# Nanobody mutations at the surface of a HAF-family repeat

The nanobody covered a surface of beta strands and adjoining loops on a HAF-family extracellular repeat from Kibdelosporangium aridum. This surface mixed aromatic and aliphatic side chains with glutamates, serines and glycine-rich turns.

Target sequence: MITGTVQQGSVSYAVRWERNGSITKLDALPGGQSAEGTEINDTGMIVGWSLDAGGESRPVRWAADGSVTDLGVLRGHVWGYAEAVSNNGMAVGRSIGTNVRGVRWSR

Starting nanobody: QVQLQESGGGLVQPGGSLRLSCAASGSISSLRGTGWYRQPPGKQREWVATILSSGGIAYADSVKGRFAISRDNAKNTVYLQMNDLKPEDTAVYYCNANSRSYRSWGQGTQVTVSS

Backbone model:
Amino acid sequence: MITGTVQQGSVSYAVRWERNGSITKLDALPGGQSAEGTEINDTGMIVGWSLDAGGESRPVRWAADGSVTDLGVLRGHVWGYAEAVSNNGMAVGRSIGTNVRGVRWSR
Amino acid sequence: QVQLQESGGGLVQPGGSLRLSCAASGSISSLRGTGWYRQPPGKQREWVATILSSGGIAYADSVKGRFAISRDNAKNTVYLQMNDLKPEDTAVYYCNANSRSYRSWGQGTQVTVSS
């Protein structure tokens, strides 16, 4: 299984390419208008980012069933990205505000 | 860090149009995204529109269908075309730029919509 981003007009959305060749669209956060998939693990979990309803990039995780979770950023920070995910579901990425910090999210 | 300068604000009648420009001191193609915010009189700054490095675009509900964000990477400039302007669009408009490590803001340009 592979993840990536498909642009359709002015909208970007995250996808999973299934083993049978089909494409599954992954929803952005509620009110979000664009999202990108960055990495997938062996169980089909995907991490990346999604805009939220206020136009901020949020680090997110998509479960194998396609459900999206806002992973959150550090207190006082504004936006972030999830960049990698392990087969155990631990994610890593960035949290950004007045500074930048590496962040780890547990399953 | 990139520096940003807005221009194109002014006084306009309801129903009119304006185009805002945001000139960047460096390459905008290397940024994660750029956007527009506004601060109406007596209110908190609110998001207006975003254009991502990927080309993804998003708008606040209050401006969707009336405003269009675009960019010209060769000129390092982001635009906000504002059509069908209403009195509630009166605000100081700020552009911003998001990099991998910082967010920069312009100093703002005033838009006043009044009959």

All structures and binding effects were computed, not measured, with a model judging each interface. Residues are numbered sequentially along each chain, not by an antibody scheme.

In the starting model, the binder's CDR2 lay against target S10, Q33, E36, W49 and L51. CDR1 reached target Y81, the framework met target G54, G55 and E56, and CDR3 rested on target W79. Each step mutated the parent sequence, meaning the best design up to that point.

## Step 1: S101V

S101V, in CDR3, left predicted binding essentially unchanged. The serine had only grazed target I96 and V100, whereas the valine packed against target V100. Elsewhere, binder R32 gained contact with target W49, and binder S54 lost its hydrogen bond to target E36. A small nonpolar contact at this edge brought no net benefit, and serine was kept.

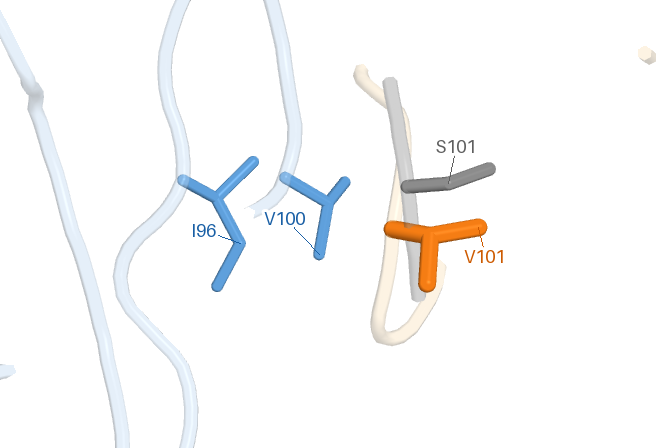
S101V beside target I96 and V100, with the old side chain in gray, the new one in orange and target residues in blue. Dashes in these pictures mark polar contacts in a single prediction; the discussion ignores those that don't recur across predictions.

## Step 2: A58Q

The CDR2 mutation A58Q was predicted to strengthen binding. Alanine had touched only target Q33. Glutamine hydrogen-bonded to the backbone of target G31, Q33 and D52 and packed against target G32, Q33 and L51. Its long side chain ends in an amide that can both donate and accept hydrogen bonds, which probably suited the exposed backbone there. Although binder S54 and Y59 lost their bonds to target E36 and Q33, respectively, this variant became the parent sequence.

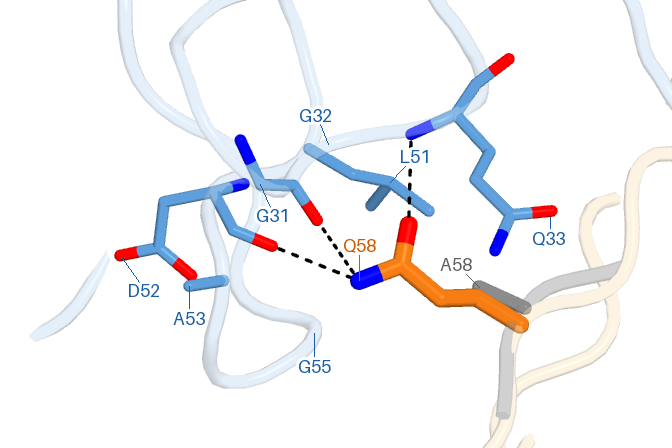
A58Q with target G31, G32, Q33, L51, D52, A53 and G55.

## Step 3: G33N and Q58A

Combining G33N in CDR1 with the reversion Q58A scored about level with the parent sequence. Binder position 33, previously without a stable contact, now hydrogen-bonded to target S57. The alanine gave up the glutamine's backbone bonds, while the S54 and Y59 bonds returned and binder T50 packed on target L51. Since alanine at 58 had scored below glutamine, the tie suggested that the new asparagine made up the difference. The pair was not adopted.

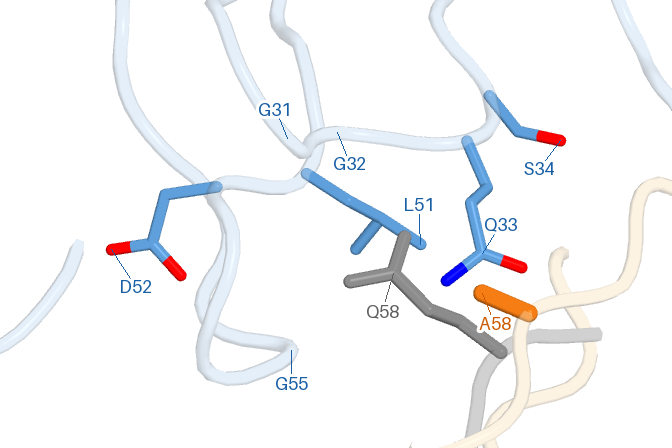
Q58A with target G31, G32, Q33, S34, L51, D52 and G55.

## Step 4: L31F and R103N

L31F in CDR1 and R103N in CDR3 together made no appreciable difference to predicted binding. Neither leucine nor phenylalanine at binder position 31 held a contact with the target. At 103, arginine's salt bridge to target E56 and packing on target W79 gave way to contacts with target V78 and G97, including a backbone-to-backbone bond with the latter. Binder T50, L52 and N98 settled against W79, but CDR2 lost a bond to target S12 and packing on target S10. These shifts may have cancelled out, and the parent sequence stood.

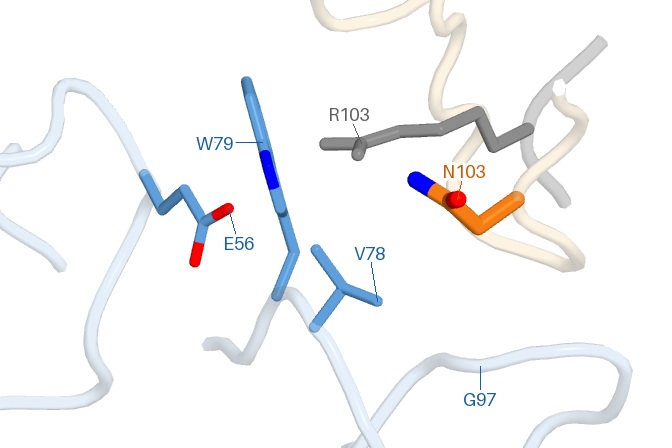
R103N with target E56, V78, W79 and G97.

## Step 5: N98G

N98G, in CDR3, scored below the parent sequence. The asparagine had touched target W79 only lightly, and glycine made no lasting contact. Binder R103 gained packing on target V78, while binder S54 lost its bond to target S12. So faint an original contact hardly explained the decline; glycine may also have made the loop more flexible. Asparagine was retained.

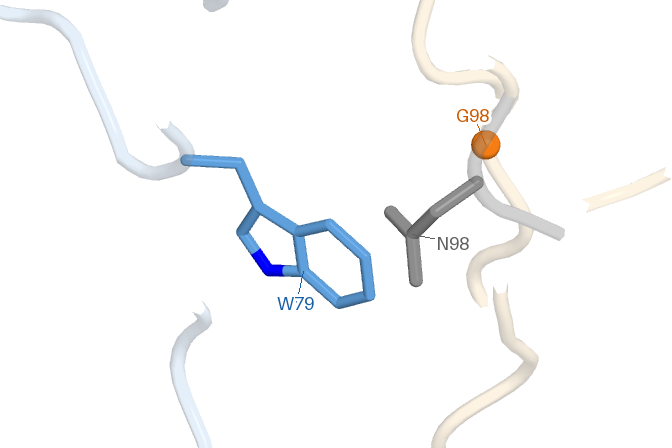
N98G beside target W79.

## Step 6: G33N and R103N

Introducing G33N and R103N together was predicted to boost binding. Binder N33 again hydrogen-bonded to target S57. Binder N103 gave up the salt bridge to target E56, but packed on target W79 and I96 and bonded to the backbone of target G97. Binder N96 and N98 also packed on W79, and binder T50 on target L51. The shorter, neutral residue at 103 may have let CDR3 sit closer around the tryptophan, although this comparison could not divide the credit. Both mutations joined Q58 in the parent sequence.

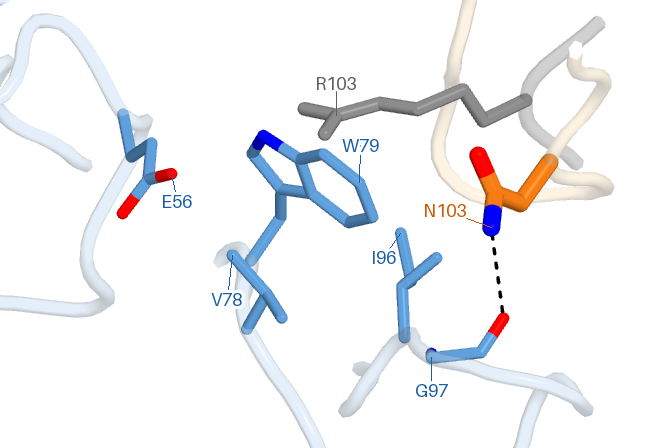
R103N with target E56, V78, W79, I96 and G97.

## Step 7: I57G

I57G, in CDR2, was predicted to weaken binding. The backbone-to-backbone bond with target S10 survived, but isoleucine's packing on that residue disappeared. Binder N33 and R100 gained contacts with target Y81, and R100 packed on target E83 and moved away from the like charge of target R94, yet these changes did not compensate. The branched side chain probably both covered S10 and steadied the binder's backbone, and it was kept.

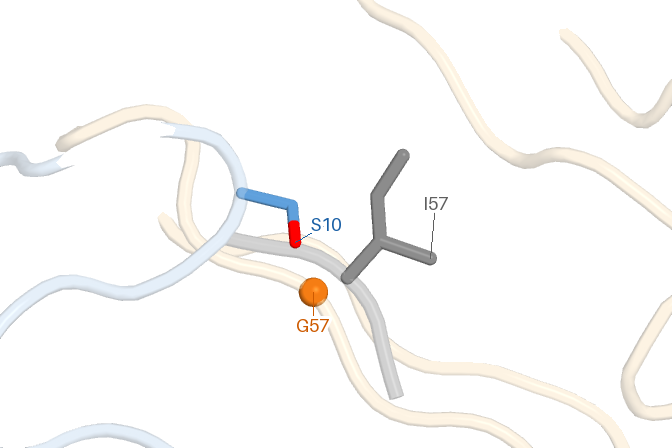
I57G beside target S10.

## Step 8: N96I and N103M

The CDR3 pair N96I and N103M scored far below the parent sequence and was discarded. Isoleucine at binder position 96 still packed on target W79. Methionine at 103 touched target V78 and G97, but lacked asparagine's hydrogen bond to G97 and its packing on target W79 and I96. Two hydrophobic residues thus served this aromatic patch poorly, though neither could be blamed individually.

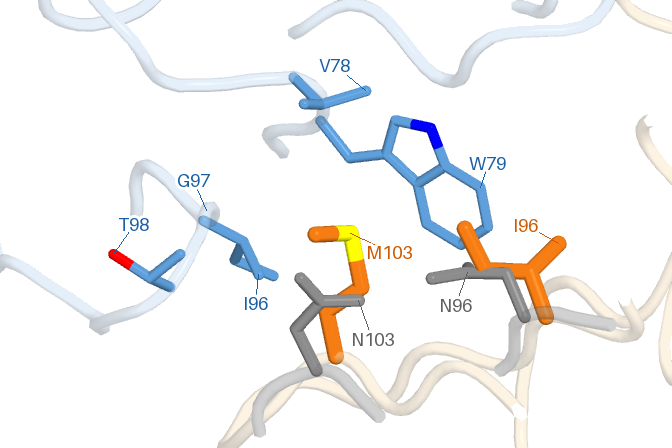
N96I and N103M with target V78, W79, I96, G97 and T98.

## Step 9: N96L

On its own, N96L was predicted to diminish binding sharply. Leucine packed on target W79 as asparagine had, but its neighbours rearranged. Binder N33 left target S57 for W79 and Y81, binder N103 lost W79, and binder T50 lost target L51. The asparagine's shape or polarity may therefore have helped organize the surrounding side chains, a role that would also fit the preceding result with isoleucine. N96 remained in place.

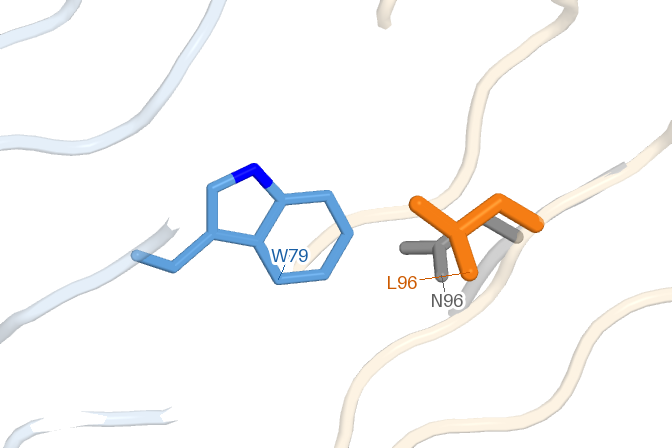
N96L beside target W79.

## Step 10: N103R

The reversion N103R scored below the parent sequence. Arginine recovered the salt bridge to target E56 and still packed on target W79, but lost the contacts with target I96 and G97. Binder N96 and N98 came off W79, and N98 lost a hydrogen bond to target Y81. This comparison isolated a benefit of asparagine at 103 when binder N33 was present, apparently because a close CDR3 fit outweighed the charge pair. N103 was kept.

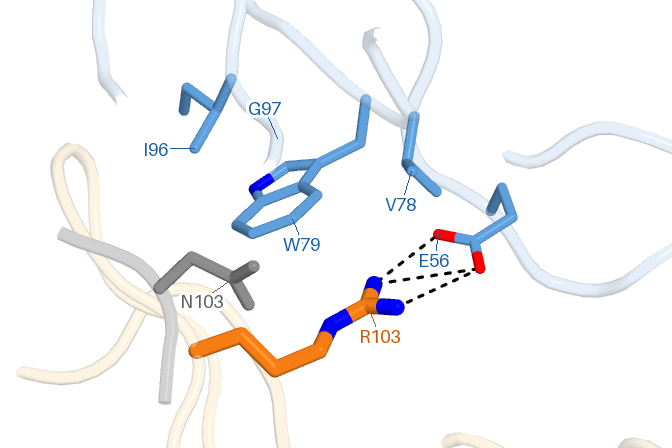
N103R with target E56, V78, W79, I96 and G97.

## Step 11: R100N

Predicted binding held about steady with R100N, in CDR3. The arginine had formed a salt bridge with target E83 while lying against the positively charged target R94. Asparagine hydrogen-bonded to E83, kept the packing on R94 and bonded to it through the binder's backbone. Losing an attraction and a repulsion together plausibly left little net change. The parent sequence retained arginine.

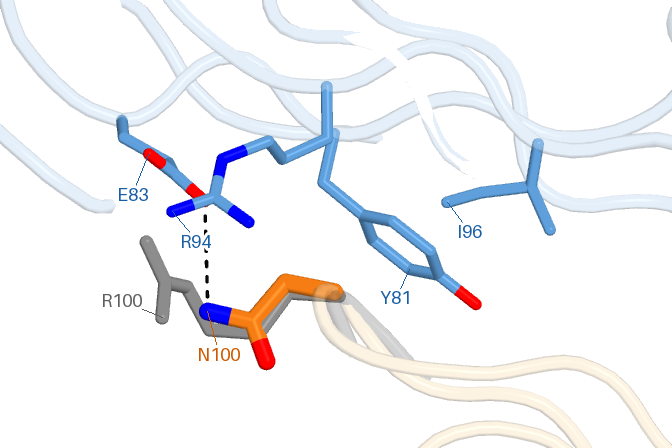
R100N with target Y81, E83, R94 and I96.

## Step 12: N98D

With N98D, the design fell far below the parent sequence in score. Aspartate kept the hydrogen bond to target Y81 and packed on that ring, but no longer on target W79. Binder N33 gained a bond to Y81, while binder N103 lost its bond to target G97 and binder R100 its packing on target R94. Because the two side chains are nearly the same size, the likely cause was a negative charge partly buried among aromatic rings, or loss of the amide's hydrogen-bond donor. The mutation was dropped.

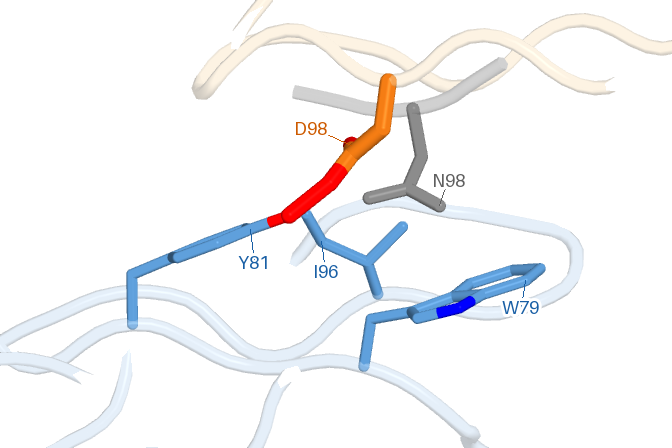
N98D with target W79, Y81 and I96.

## Step 13: L52R

A large loss of binding was predicted for L52R, in CDR2. Leucine had packed on the hydrophobic pair of target W49 and L51. The arginine variant adopted a different pose, in which the new side chain bonded to target S34 and the backbone of target S10 and Q33, and packed on target S12. A long, charged residue was probably hard to accommodate in leucine's nonpolar site, and its extra hydrogen bonds did not make up for the move. Leucine stayed.

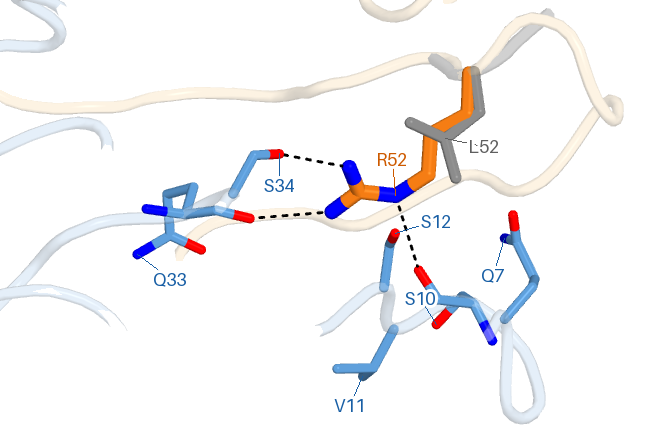
L52R with target Q7, S10, V11, S12, Q33 and S34, with the old binder overlaid on the new pose.

## Step 14: L52M and G56D

L52M and G56D, both in CDR2, together scored far below the parent sequence. No reliable binding arrangement emerged, so new contacts could not be assigned. Previously, binder L52 had lain on target W49 and L51, and binder G56 had skimmed target S10 and S34. Methionine may have fitted less well, or aspartate may have crowded or strained the turn, but the effects could not be separated. Neither was carried forward.

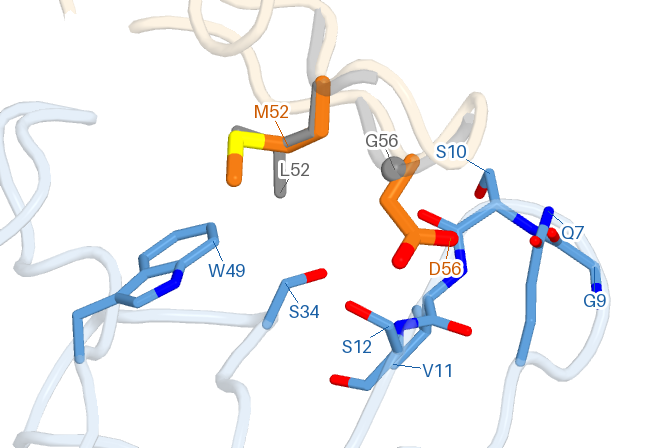
L52M and G56D, overlaid on the earlier design's pose, with target Q7, G9, S10, V11, S12, S34 and W49.

## Step 15: N33T and N96F

Pairing N33T in CDR1 with N96F in CDR3 was predicted to weaken binding greatly. The model could not place this variant with confidence. The mutations replaced the asparagine bonded to target S57 and the one packed on target W79. The outcome agreed with the earlier hydrophobic replacements at binder position 96, although threonine may have contributed. Both asparagines were retained.

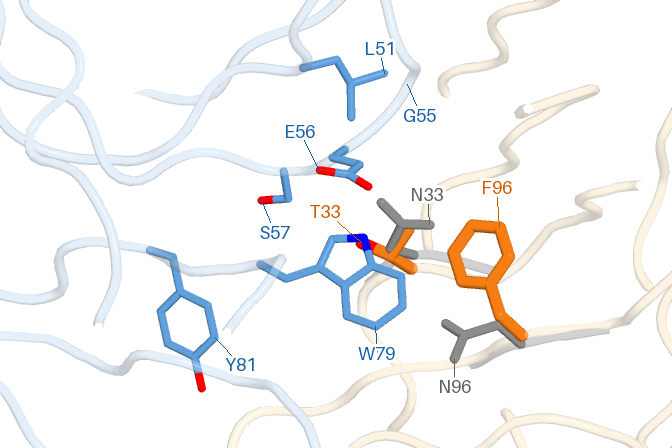
N33T and N96F with target L51, G55, E56, S57, W79 and Y81.

## Step 16: L31F

L31F alone, in CDR1, scored above the parent sequence and was adopted. Like leucine, phenylalanine made no persistent contact with the target. The gains appeared in CDR2, where binder L52 packed on target S34, and binder S53 and the backbone of S54 hydrogen-bonded to target E36. The effect was presumably indirect, perhaps through loop packing within the nanobody. It may also have depended on context, since L31F had brought no gain alongside R103N in step 4.

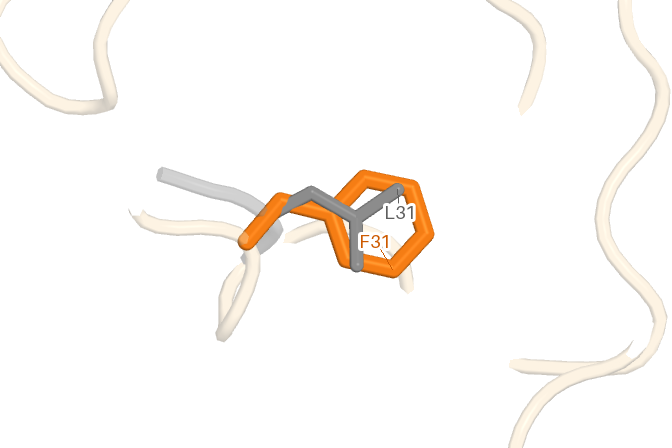
L31F, with no target residue near enough to be drawn.

## The resulting design

The best design carried L31F, G33N, A58Q and R103N. It scored far above the starting nanobody, and its interface was modelled with confidence.

Final sequence: QVQLQESGGGLVQPGGSLRLSCAASGSISSFRNTGWYRQPPGKQREWVATILSSGGIQYADSVKGRFAISRDNAKNTVYLQMNDLKPEDTAVYYCNANSRSYNSWGQGTQVTVSS

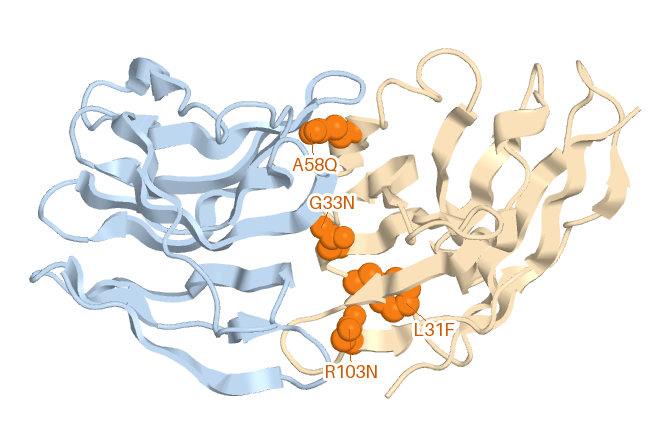
The final complex, with the target in pale blue, the binder in pale orange and the side chains that differ from the start as orange spheres.

## What the predictions favored

Around target W79, Y81, I96 and G97, the predictions favored compact, neutral amides at binder positions 96, 98 and 103, supported by binder N33 bonding to target S57. Leucine at 96, glycine or aspartate at 98, and a return to arginine at 103 each scored lower, as did the double mutants with hydrophobic residues at 96.

In CDR2, they favored glutamine at 58 to reach the backbone of target G31, Q33 and D52, leucine at 52 against target L51, and isoleucine at 57 over target S10. Binder S53 and S54 supplied hydrogen bonds to target E36. Arginine at 52, glycine at 57 and the L52M and G56D pair were changes to avoid.

Binder R32 against target W49, Y81 and E83, and framework Y37 and W47 against target G54 to E56, completed the interface but were never varied. Positions 100 and 101 tolerated the substitutions tried, and phenylalanine at 31 helped in the final background without a direct contact. Overall, the predictions favored well-fitted neutral hydrogen-bonding groups around a retained nonpolar contact, rather than added charge or hydrophobic bulk against the target.